The target was an AMP-dependent synthetase/ligase domain-containing protein from Verrucomicrobiota.

Target sequence: MFHRLGDTGYLDADGRLWFCGRKAERVETADGPLYTEQVEPIFNTHADVRRCALIGLGERGRQRPAIVVEPTSWDFVTSSADCRRFARELREIAKRFPHTSGIMLFYFREKFPVDVRHNAKIHRLTLTRWAAEGATGYESDPKR

Starting binder sequence: QRRLDVYVMFGYLSLEDVEKFIEILKKFGSKIEVSVYPIPKGGYIFYARLENVDLSDEEIEELLRELDELVEEIR

The two are predicted to dock like this:
């Protein structure tokens, strides 16, 4: 078996070869890596998502993937019912692709922390800590 | 040689760049499933699967190298 992890591609447990490119940030789940550049654009297809970030909760190699969403308007997430509805819509998007089909956990935040010195790059570590330290997550379709 | 499915997924591409990805993939398989999705803020998601191809280790290395070269050229 050839080894391509950490470069441009990898072979998963089901024998699928994935091109991932260099320098991609990733979440290390029990089912293999999820790369931000291969996940986040999928959720940006939702018209009410201004931007999103893939985060990983818990221990490396067994992280639980989640998507943090900055909505285009806070009006879409003013109640728990609104958030559950939005999470359901995002879950339907996640199910379209094999590699994102296990993403069921969503968070909503009015404003992302960004690094203006680095072209407003999202501070994913800050979002991860915020989620882990008590933010309300919305799990849609908890079956895996 | 091994039999595998190959997956390529990349976002924020122009349609011209999507075509370049397809041209590379055609060198390695004839059964290519392609989906292209518009992103409201601009660009496209490219998602492709080469189904059930037989590739040697050398062919896998060449495929990954060509894709990576294209990604670096785009950036």
């Amino acid at each position: 078996m050839f080894h391509r992890l950490g470069d441009t591609g990898y072979l998963d447990a089901d024998g699928r070869l994935w091109f991932c490119g260099r320098k991609a940030e990733r979440v290390e789940t029990a089912d293999g890596p999820l790369y931000t550049e291969q996940v986040e654009p999928i959720f940006n297809t939702h018209a009410d998502v201004r931007r999103c970030a893939l985060i990983g909760l818990g221990e490396r190699g067994r992280q639980r993937p989640a998507i943090v969403v900055e909505p285009t308007s806070w009006d879409f997430v003013t109640s728990s019912a609104d958030c559950r509805r939005f999470a359901r819509e995002l879950r339907e998007i996640a199910k379209r692709f094999p590699h994102t089909s296990g993403i069921m956990l969503f968070y909503f935040r009015e404003k992302f922390p960004v690094d203006v010195r680095h072209n407003a790059k999202i501070h994913r570590l800050t979002l991860t800590r915020w989620a882990a330290e008590g933010a309300t997550g919305y799990e849609s379709d908890p079956k895996r | 040689q091994r039999r595998l499915d190959v997956y390529v997924m990349f976002g924020y591409l122009s349609l011209e760049d999507v075509e370049k990805f397809i041209e590379i993939l055609k060198k390695f398989g004839s059964k290519i499933e392609v989906s292209v999705y518009p992103i409201p803020k601009g660009g496209y998601i490219f998602y492709a699967r080469l189904e059930n191809v037989d590739l040697s280790d050398e062919e896998i290395e060449e495929l990954l190298r060509e894709l990576d070269e294209l990604v670096e050229e785009i950036r």

All structures and outcomes described here came from computational predictions of the binding interface, not from measurements.

## Round 1

Y7R and G11K changed the binder's first strand. Tyr7 had packed against target Arg16 and Trp18 and formed backbone hydrogen bonds with target Leu17 and Phe19, while Gly11 grazed target Glu37 and Pro41.

Predicted affinity fell sharply, and the binder could not be placed reliably. Arginine may have been repelled by target Arg16, or lysine may have crowded the space that glycine left free.

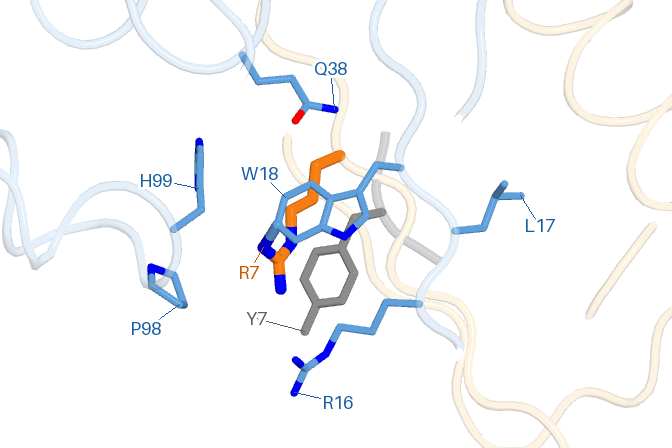
Y7R (old side chain gray, new orange) is shown with target residues in blue, including Arg16, Leu17 and Trp18. These views use one predicted model apiece and draw its polar contacts as dashes; the text counts only contacts that most of the models share.

## Round 2

Y47M replaced a third-strand tyrosine that lay against target Phe97, and E61D shortened a second-helix residue with no lasting target contact.

Predicted binding was essentially unchanged. Met47 still met target Phe97, suggesting that a flexible hydrophobic chain could stand in for the ring. The starting design remained the baseline.

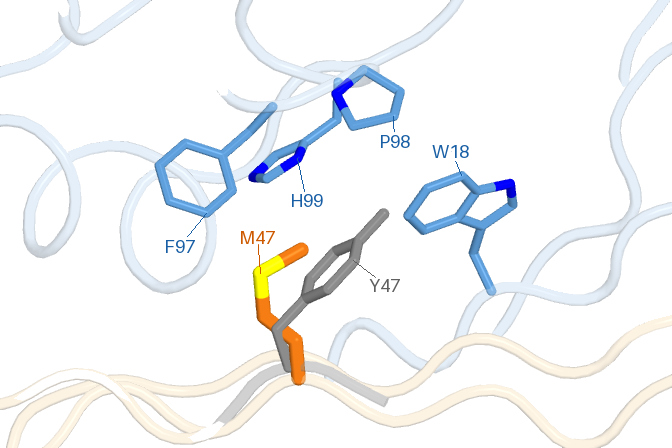
Y47M is shown with target Trp18, Phe97, Pro98 and His99.

## Round 3

D5Y was paired with Y37W. Binder Asp5 had hydrogen-bonded to target Leu17, backbone to backbone, and Tyr37, on the second strand, had rested on target Phe97.

The pair was predicted to destabilize the complex, leaving its arrangement uncertain. Added bulk at either site, or the loss of a negative charge near target Arg16, could have been responsible.

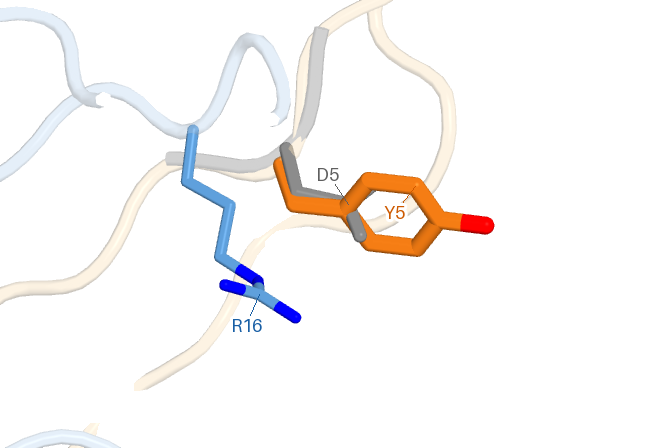
D5Y is shown beside target Arg16.

## Round 4

D5E lengthened the same aspartate. K41Y replaced a binder loop lysine that packed on target Arg50 and hydrogen-bonded to its backbone.

Predicted affinity held steady, and neither swap was kept. Glu5 preserved the charge and backbone bond, although binder Leu4 left target Leu17. Tyr41 bonded to the backbone of target Ala47 and touched target Thr72, perhaps compensating for the lost contacts.

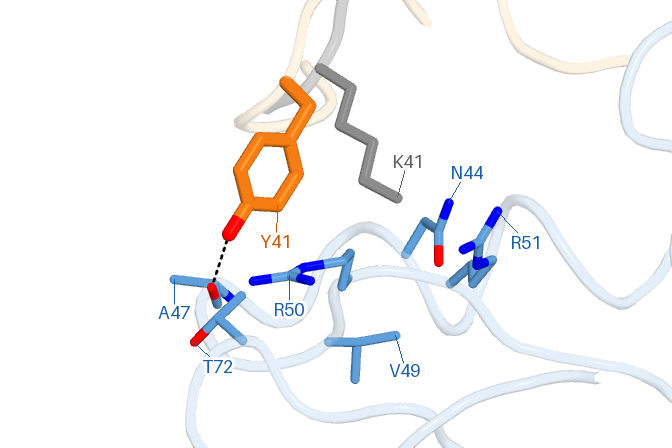
K41Y is shown with target residues including Ala47, Arg50 and Thr72.

## Round 5

K41G removed the side chain that reached target Arg50. L64I altered a second-helix leucine seated against target Gly9 and Phe19.

Predicted binding was weaker, with no dependable model of the complex. Glycine may have loosened the loop, and isoleucine, which branches close to the backbone, may have fitted the helix site poorly.

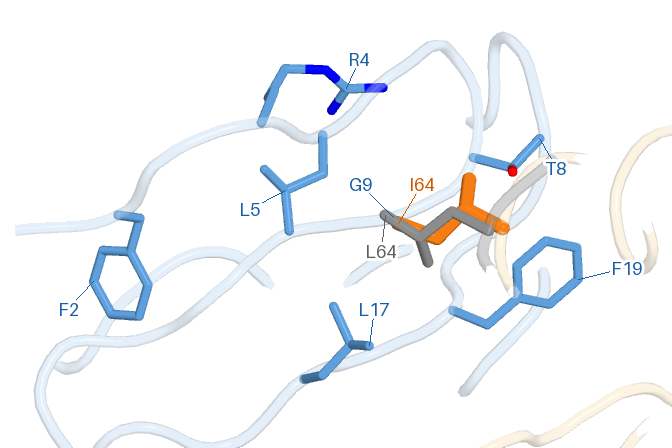
L64I is shown with target residues including Gly9, Leu17 and Phe19.

## Round 6

R2W changed a first-strand residue that only brushed target Leu11, and I60L a second-helix residue packed on target Leu17.

There was no appreciable shift in predicted affinity, so the baseline stood. Both new side chains touched the target only lightly. Binder Leu64 lost its packing on target Gly9 and Phe19, while binder Arg75 gained a hydrogen bond to the backbone of target Arg22, possibly an even trade.

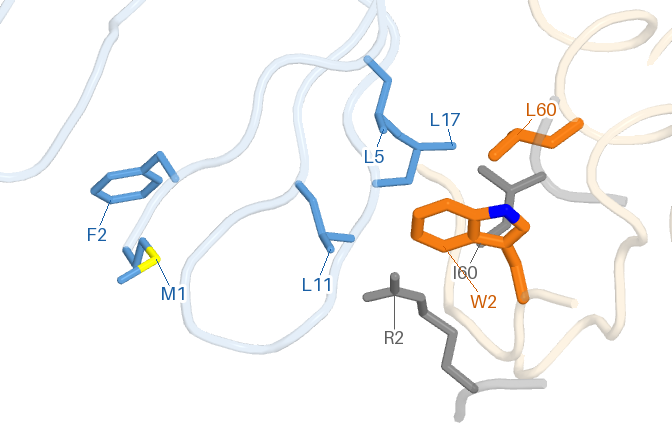
I60L and R2W are shown with target residues including Leu5, Leu11 and Leu17.

## Round 7

D5L replaced the aspartate paired with target Leu17, and I45K a third-strand isoleucine lying on target Pro41.

These swaps were predicted to destabilize the complex severely, and no trustworthy binding mode emerged. Burying a charge against the nonpolar proline ring was a plausible cause, although losing Asp5 may also have mattered.

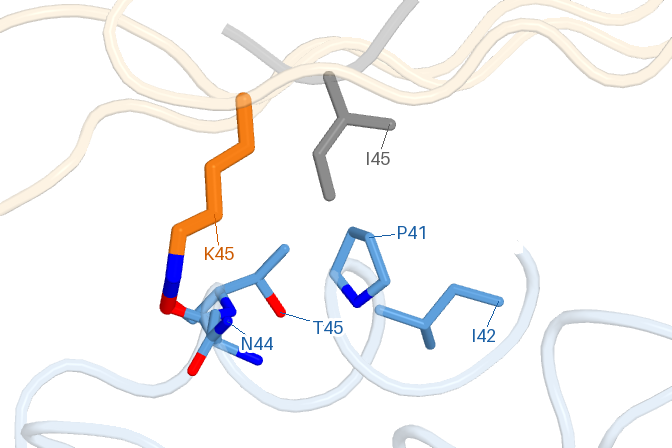
I45K is shown with target Pro41, Ile42, Asn44 and Thr45.

## Round 8

M9I changed a first-strand methionine that contacted target Gln38, Ile42 and His99. K41R changed the loop lysine at target Arg50.

Predicted affinity rose, and both swaps entered the baseline. Ile9 packed on target Trp18 and His99, Arg41 retained the lysine's contacts, and binder Asp68 lost its packing on target Arg22. Isoleucine's preference for strands and its contact with the tryptophan may have helped, but the swaps were not separated.

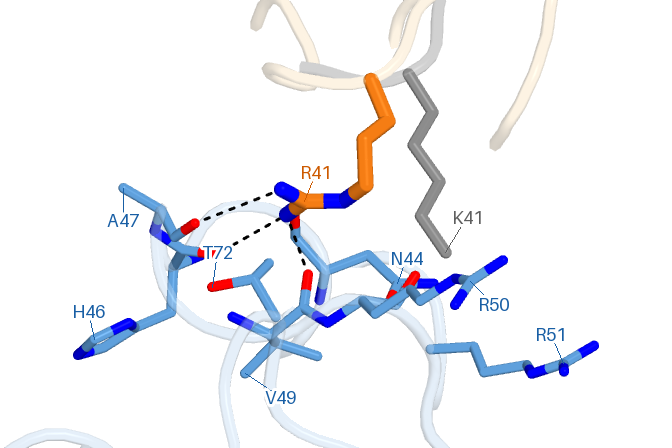
K41R is shown with target residues including Val49, Arg50 and Arg51.

## Round 9

D5Y was combined with Y7H. Both original residues had backbone bonds to target Leu17, and Tyr7 also bonded to target Phe19 and covered target Arg16 and Trp18.

The model gave weaker binding. Both positions kept their contacts and binder Ile9 gained target Ile42 and Phe97, but binder Leu4 left target Leu17 and Arg41 lost its hydrogen bond. Backbone pairing alone thus seemed insufficient; histidine's smaller ring or the missing negative charge may have hurt.

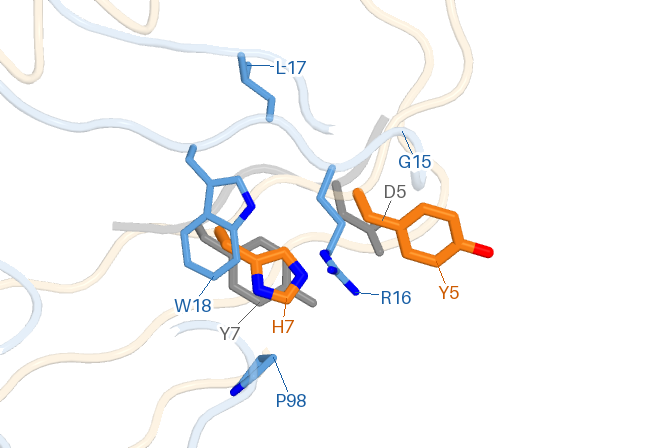
Y7H and D5Y are shown with target residues including Arg16, Leu17 and Trp18.

## Round 10

R41K restored lysine opposite target Arg50. D68Q neutralized a second-helix aspartate that packed on target Thr8 and Phe19 and held target Arg22 through a salt bridge and a hydrogen bond to its backbone.

Predicted binding stayed about level, and the baseline was retained. Lys41 shifted its hydrogen bond to the backbone of target Val49. Gln68 exchanged the salt bridge for packing on target Arg22 and kept the hydrogen bond, suggesting that the charge was dispensable.

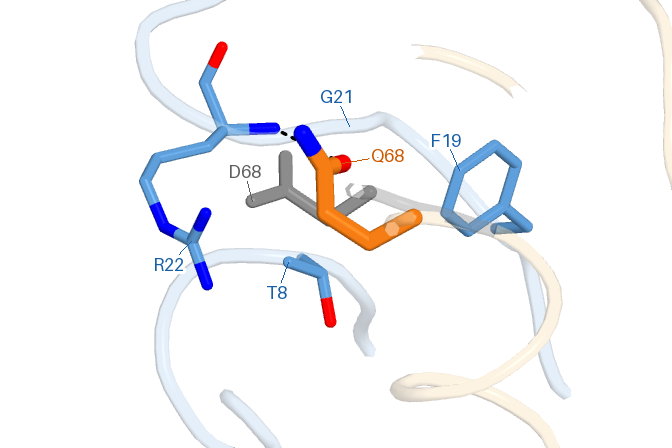
D68Q is shown with target Thr8, Phe19, Gly21 and Arg22.

## Round 11

I9L altered the residue touching target Trp18 and His99, and Y47M the one touching target Phe97.

Predicted affinity fell. Leu9 gave up both partners for target Gln38, whereas Met47 kept its contact. Since Y47M had been tolerated in round 2, the changed branching at position 9 was the likelier cause.

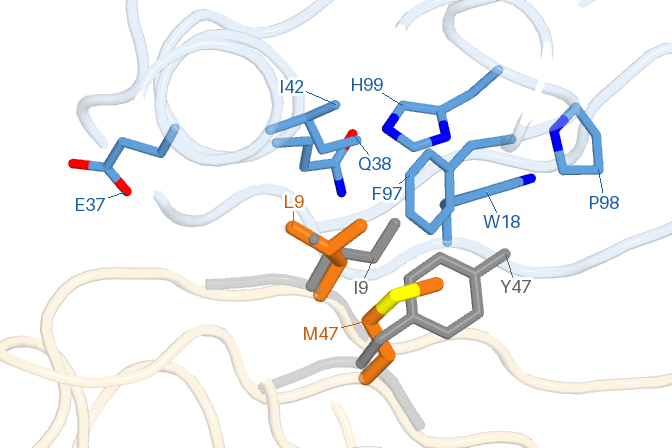
I9L and Y47M are shown with target residues including Trp18, Gln38, Phe97 and His99.

## Round 12

D5Y again replaced the aspartate bonded to target Leu17, now alongside L64M. In this baseline, binder Leu64 lay against target Thr8, Gly9 and Phe19.

The combination was predicted to destabilize the complex. Tyr5 kept the backbone bond, but Met64 moved from target Thr8 and Gly9 to Leu17 while staying on Phe19. Binder Asp68 regained packing on target Arg22, and Arg41 lost its hydrogen bond. Methionine may have filled the site less snugly, though D5Y had also accompanied earlier losses.

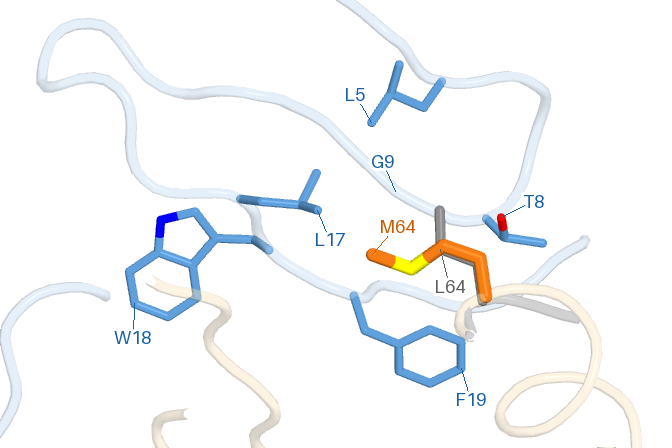
L64M is shown with target residues including Thr8, Gly9, Leu17 and Phe19.

## Round 13

I45L changed the binder residue now lying on target Pro41, Ile42 and Thr45. D68Q replaced the aspartate that touched target Thr8 and Phe19 and formed a salt bridge with target Arg22.

Predicted binding was much stronger, and both swaps were carried forward. Leu45 kept the same partners, Gln68 packed on target Arg22 and bonded to its backbone, and binder Phe10 left target Phe19. These contacts did not explain so large a gain. The neutral result in round 10 hinted at a better fit for Leu45, but I45L was never tested alone.

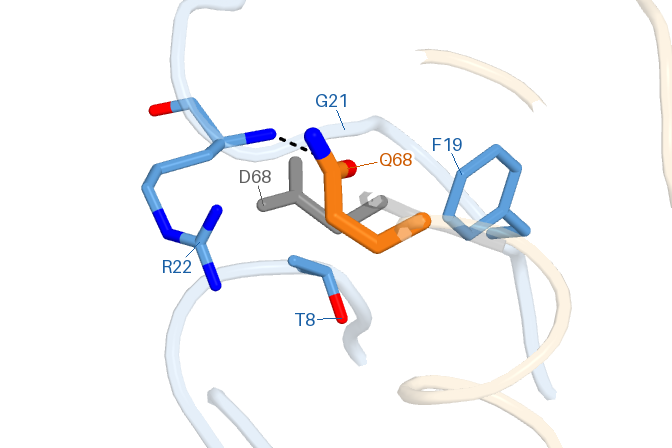
D68Q is shown with target Thr8, Phe19, Gly21 and Arg22.

## Round 14

P40K replaced a binder loop proline resting on target Thr45 and Ala47. L64I replaced the leucine then packed on target Leu5, Gly9 and Phe19.

Predicted affinity fell steeply. Lys40 bonded to the backbone of target Ala47 but left Thr45, and Ile64 touched only target Leu17. Binder Gln68 and Glu72 lost their hold on target Arg22, while the like-charged binder Arg75 approached it. The helix had probably shifted, and the loop may also have lost rigidity.

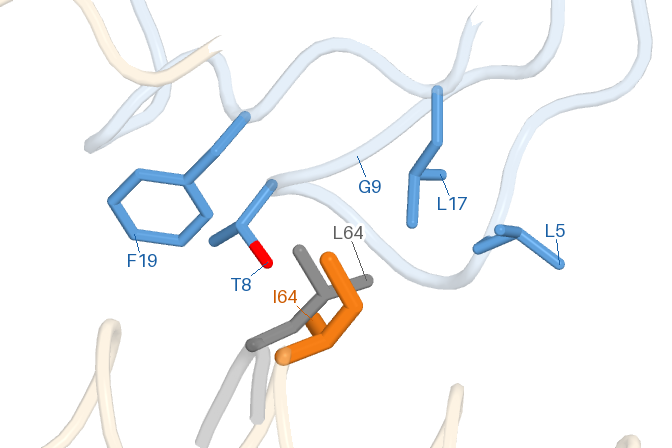
L64I is shown with target Leu5, Thr8, Gly9, Leu17 and Phe19.

## Round 15

R41A truncated the side chain that packed on and bonded to target Arg50. Y47M replaced a tyrosine that now contacted both target Phe97 and Pro98.

Binding was predicted to be weaker. Ala41 scarcely reached target Arg50, and Met47 retained only target Phe97. Either loss could have mattered, since both new side chains covered less surface.

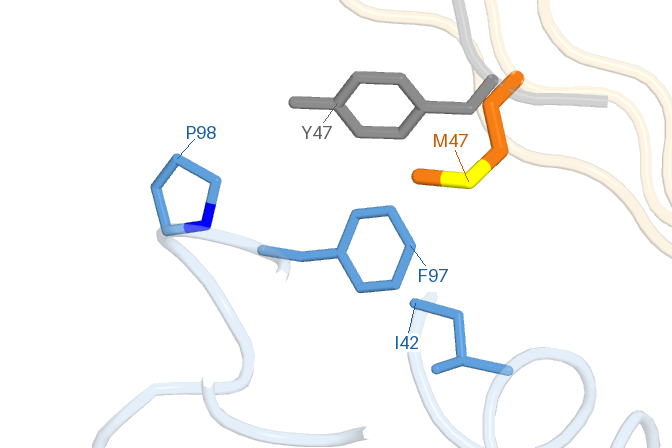
Y47M is shown with target Ile42, Phe97 and Pro98.

## Round 16

I39Y enlarged a second-strand residue packed on target Asn44, and E61R reversed a helix charge that had no steady target partner.

The swaps lowered predicted affinity. Tyr39 added packing on target Thr45 and a hydrogen bond to the backbone of target Pro41, while Arg61 found no partner. However, binder Tyr12 lost target Pro41 and binder Ile9 lost target Gln38, so the ring may have displaced existing contacts.

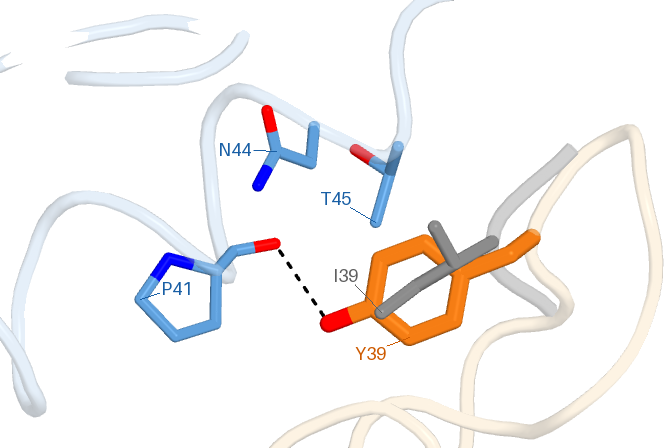
I39Y is shown with target Pro41, Asn44 and Thr45.

## Round 17

I9K placed a charge where isoleucine had met target Trp18, Gln38 and His99. L64V shortened the leucine on target Leu5, Gly9 and Phe19.

Predicted binding was far weaker, and the binder's position became uncertain. Lysine was probably costly to bury, and valine may have been too short for its site.

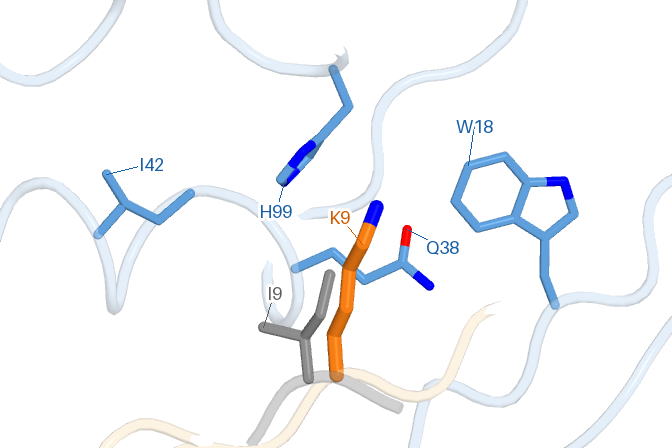
I9K is shown with target Trp18, Gln38, Ile42 and His99.

## Round 18

V18I changed a first-helix residue with no persistent target contact, and R41K the arginine bonded to the backbone of target Arg50.

Predicted affinity was about the same, and neither swap was adopted. Lys41 kept the bond and packing despite sitting near the like charge of target Arg50, and binder Phe10 regained target Phe19. Lysine and arginine appeared largely interchangeable here.

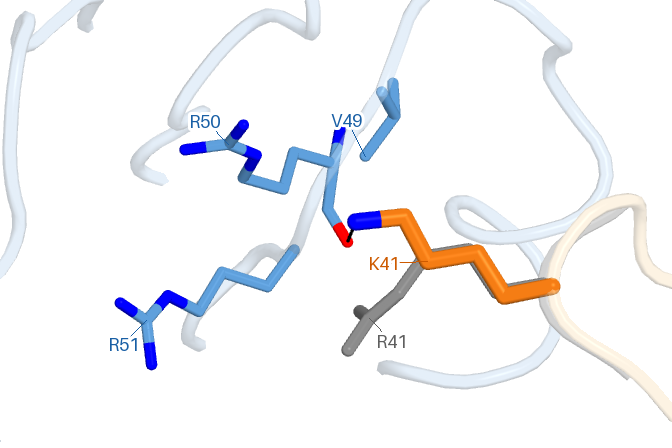
R41K is shown with target Val49, Arg50 and Arg51.

## Final design and target preferences

The best design came from round 13 and carried M9I, K41R, I45L and D68Q. It was predicted to bind much more strongly than the starting design, with a confidently modelled interface.

Final binder sequence: QRRLDVYVIFGYLSLEDVEKFIEILKKFGSKIEVSVYPIPRGGYLFYARLENVDLSDEEIEELLRELQELVEEIR

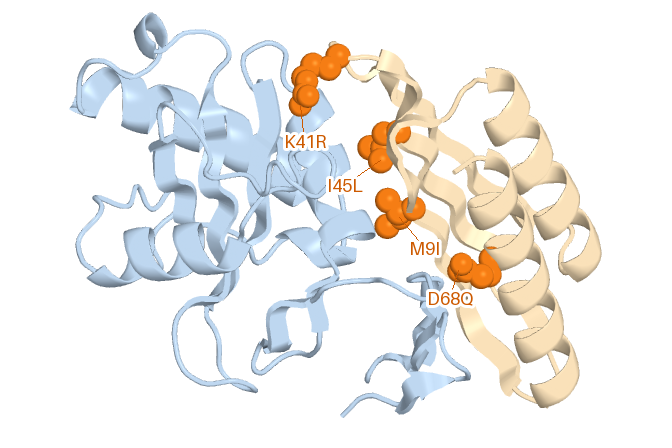
The final complex is shown with the target in pale blue, the binder in pale orange and the changed side chains as orange spheres.

Because swaps came in pairs, preferences at single positions remain inferences. The predictions favored a binder strand paired through positions 5 and 7 with the backbone of target Leu17 and Phe19, with an acidic residue at 5, tyrosine at 7 and isoleucine at 9 against target Trp18 and His99. On the binder's second helix, they favored leucine at 64, joining Leu67 and Val71 around target Phe19, and accommodated glutamine at 68 beside target Arg22.

Across the sheet, the favored design placed leucine at 45 on target Pro41 and Ile42, isoleucine at 39 on target Asn44, and tyrosines at 37 and 47 on target Phe97. Its loop kept proline at 40 and a long side chain at 41, where arginine, lysine and tyrosine could each bond to the target backbone.

The predictions disfavored designs with a positive charge at binder positions 7, 9 or 45, a nonacidic residue at 5, larger rings at 37 or 39, glycine or alanine at 41, or isoleucine, valine or methionine in place of Leu64.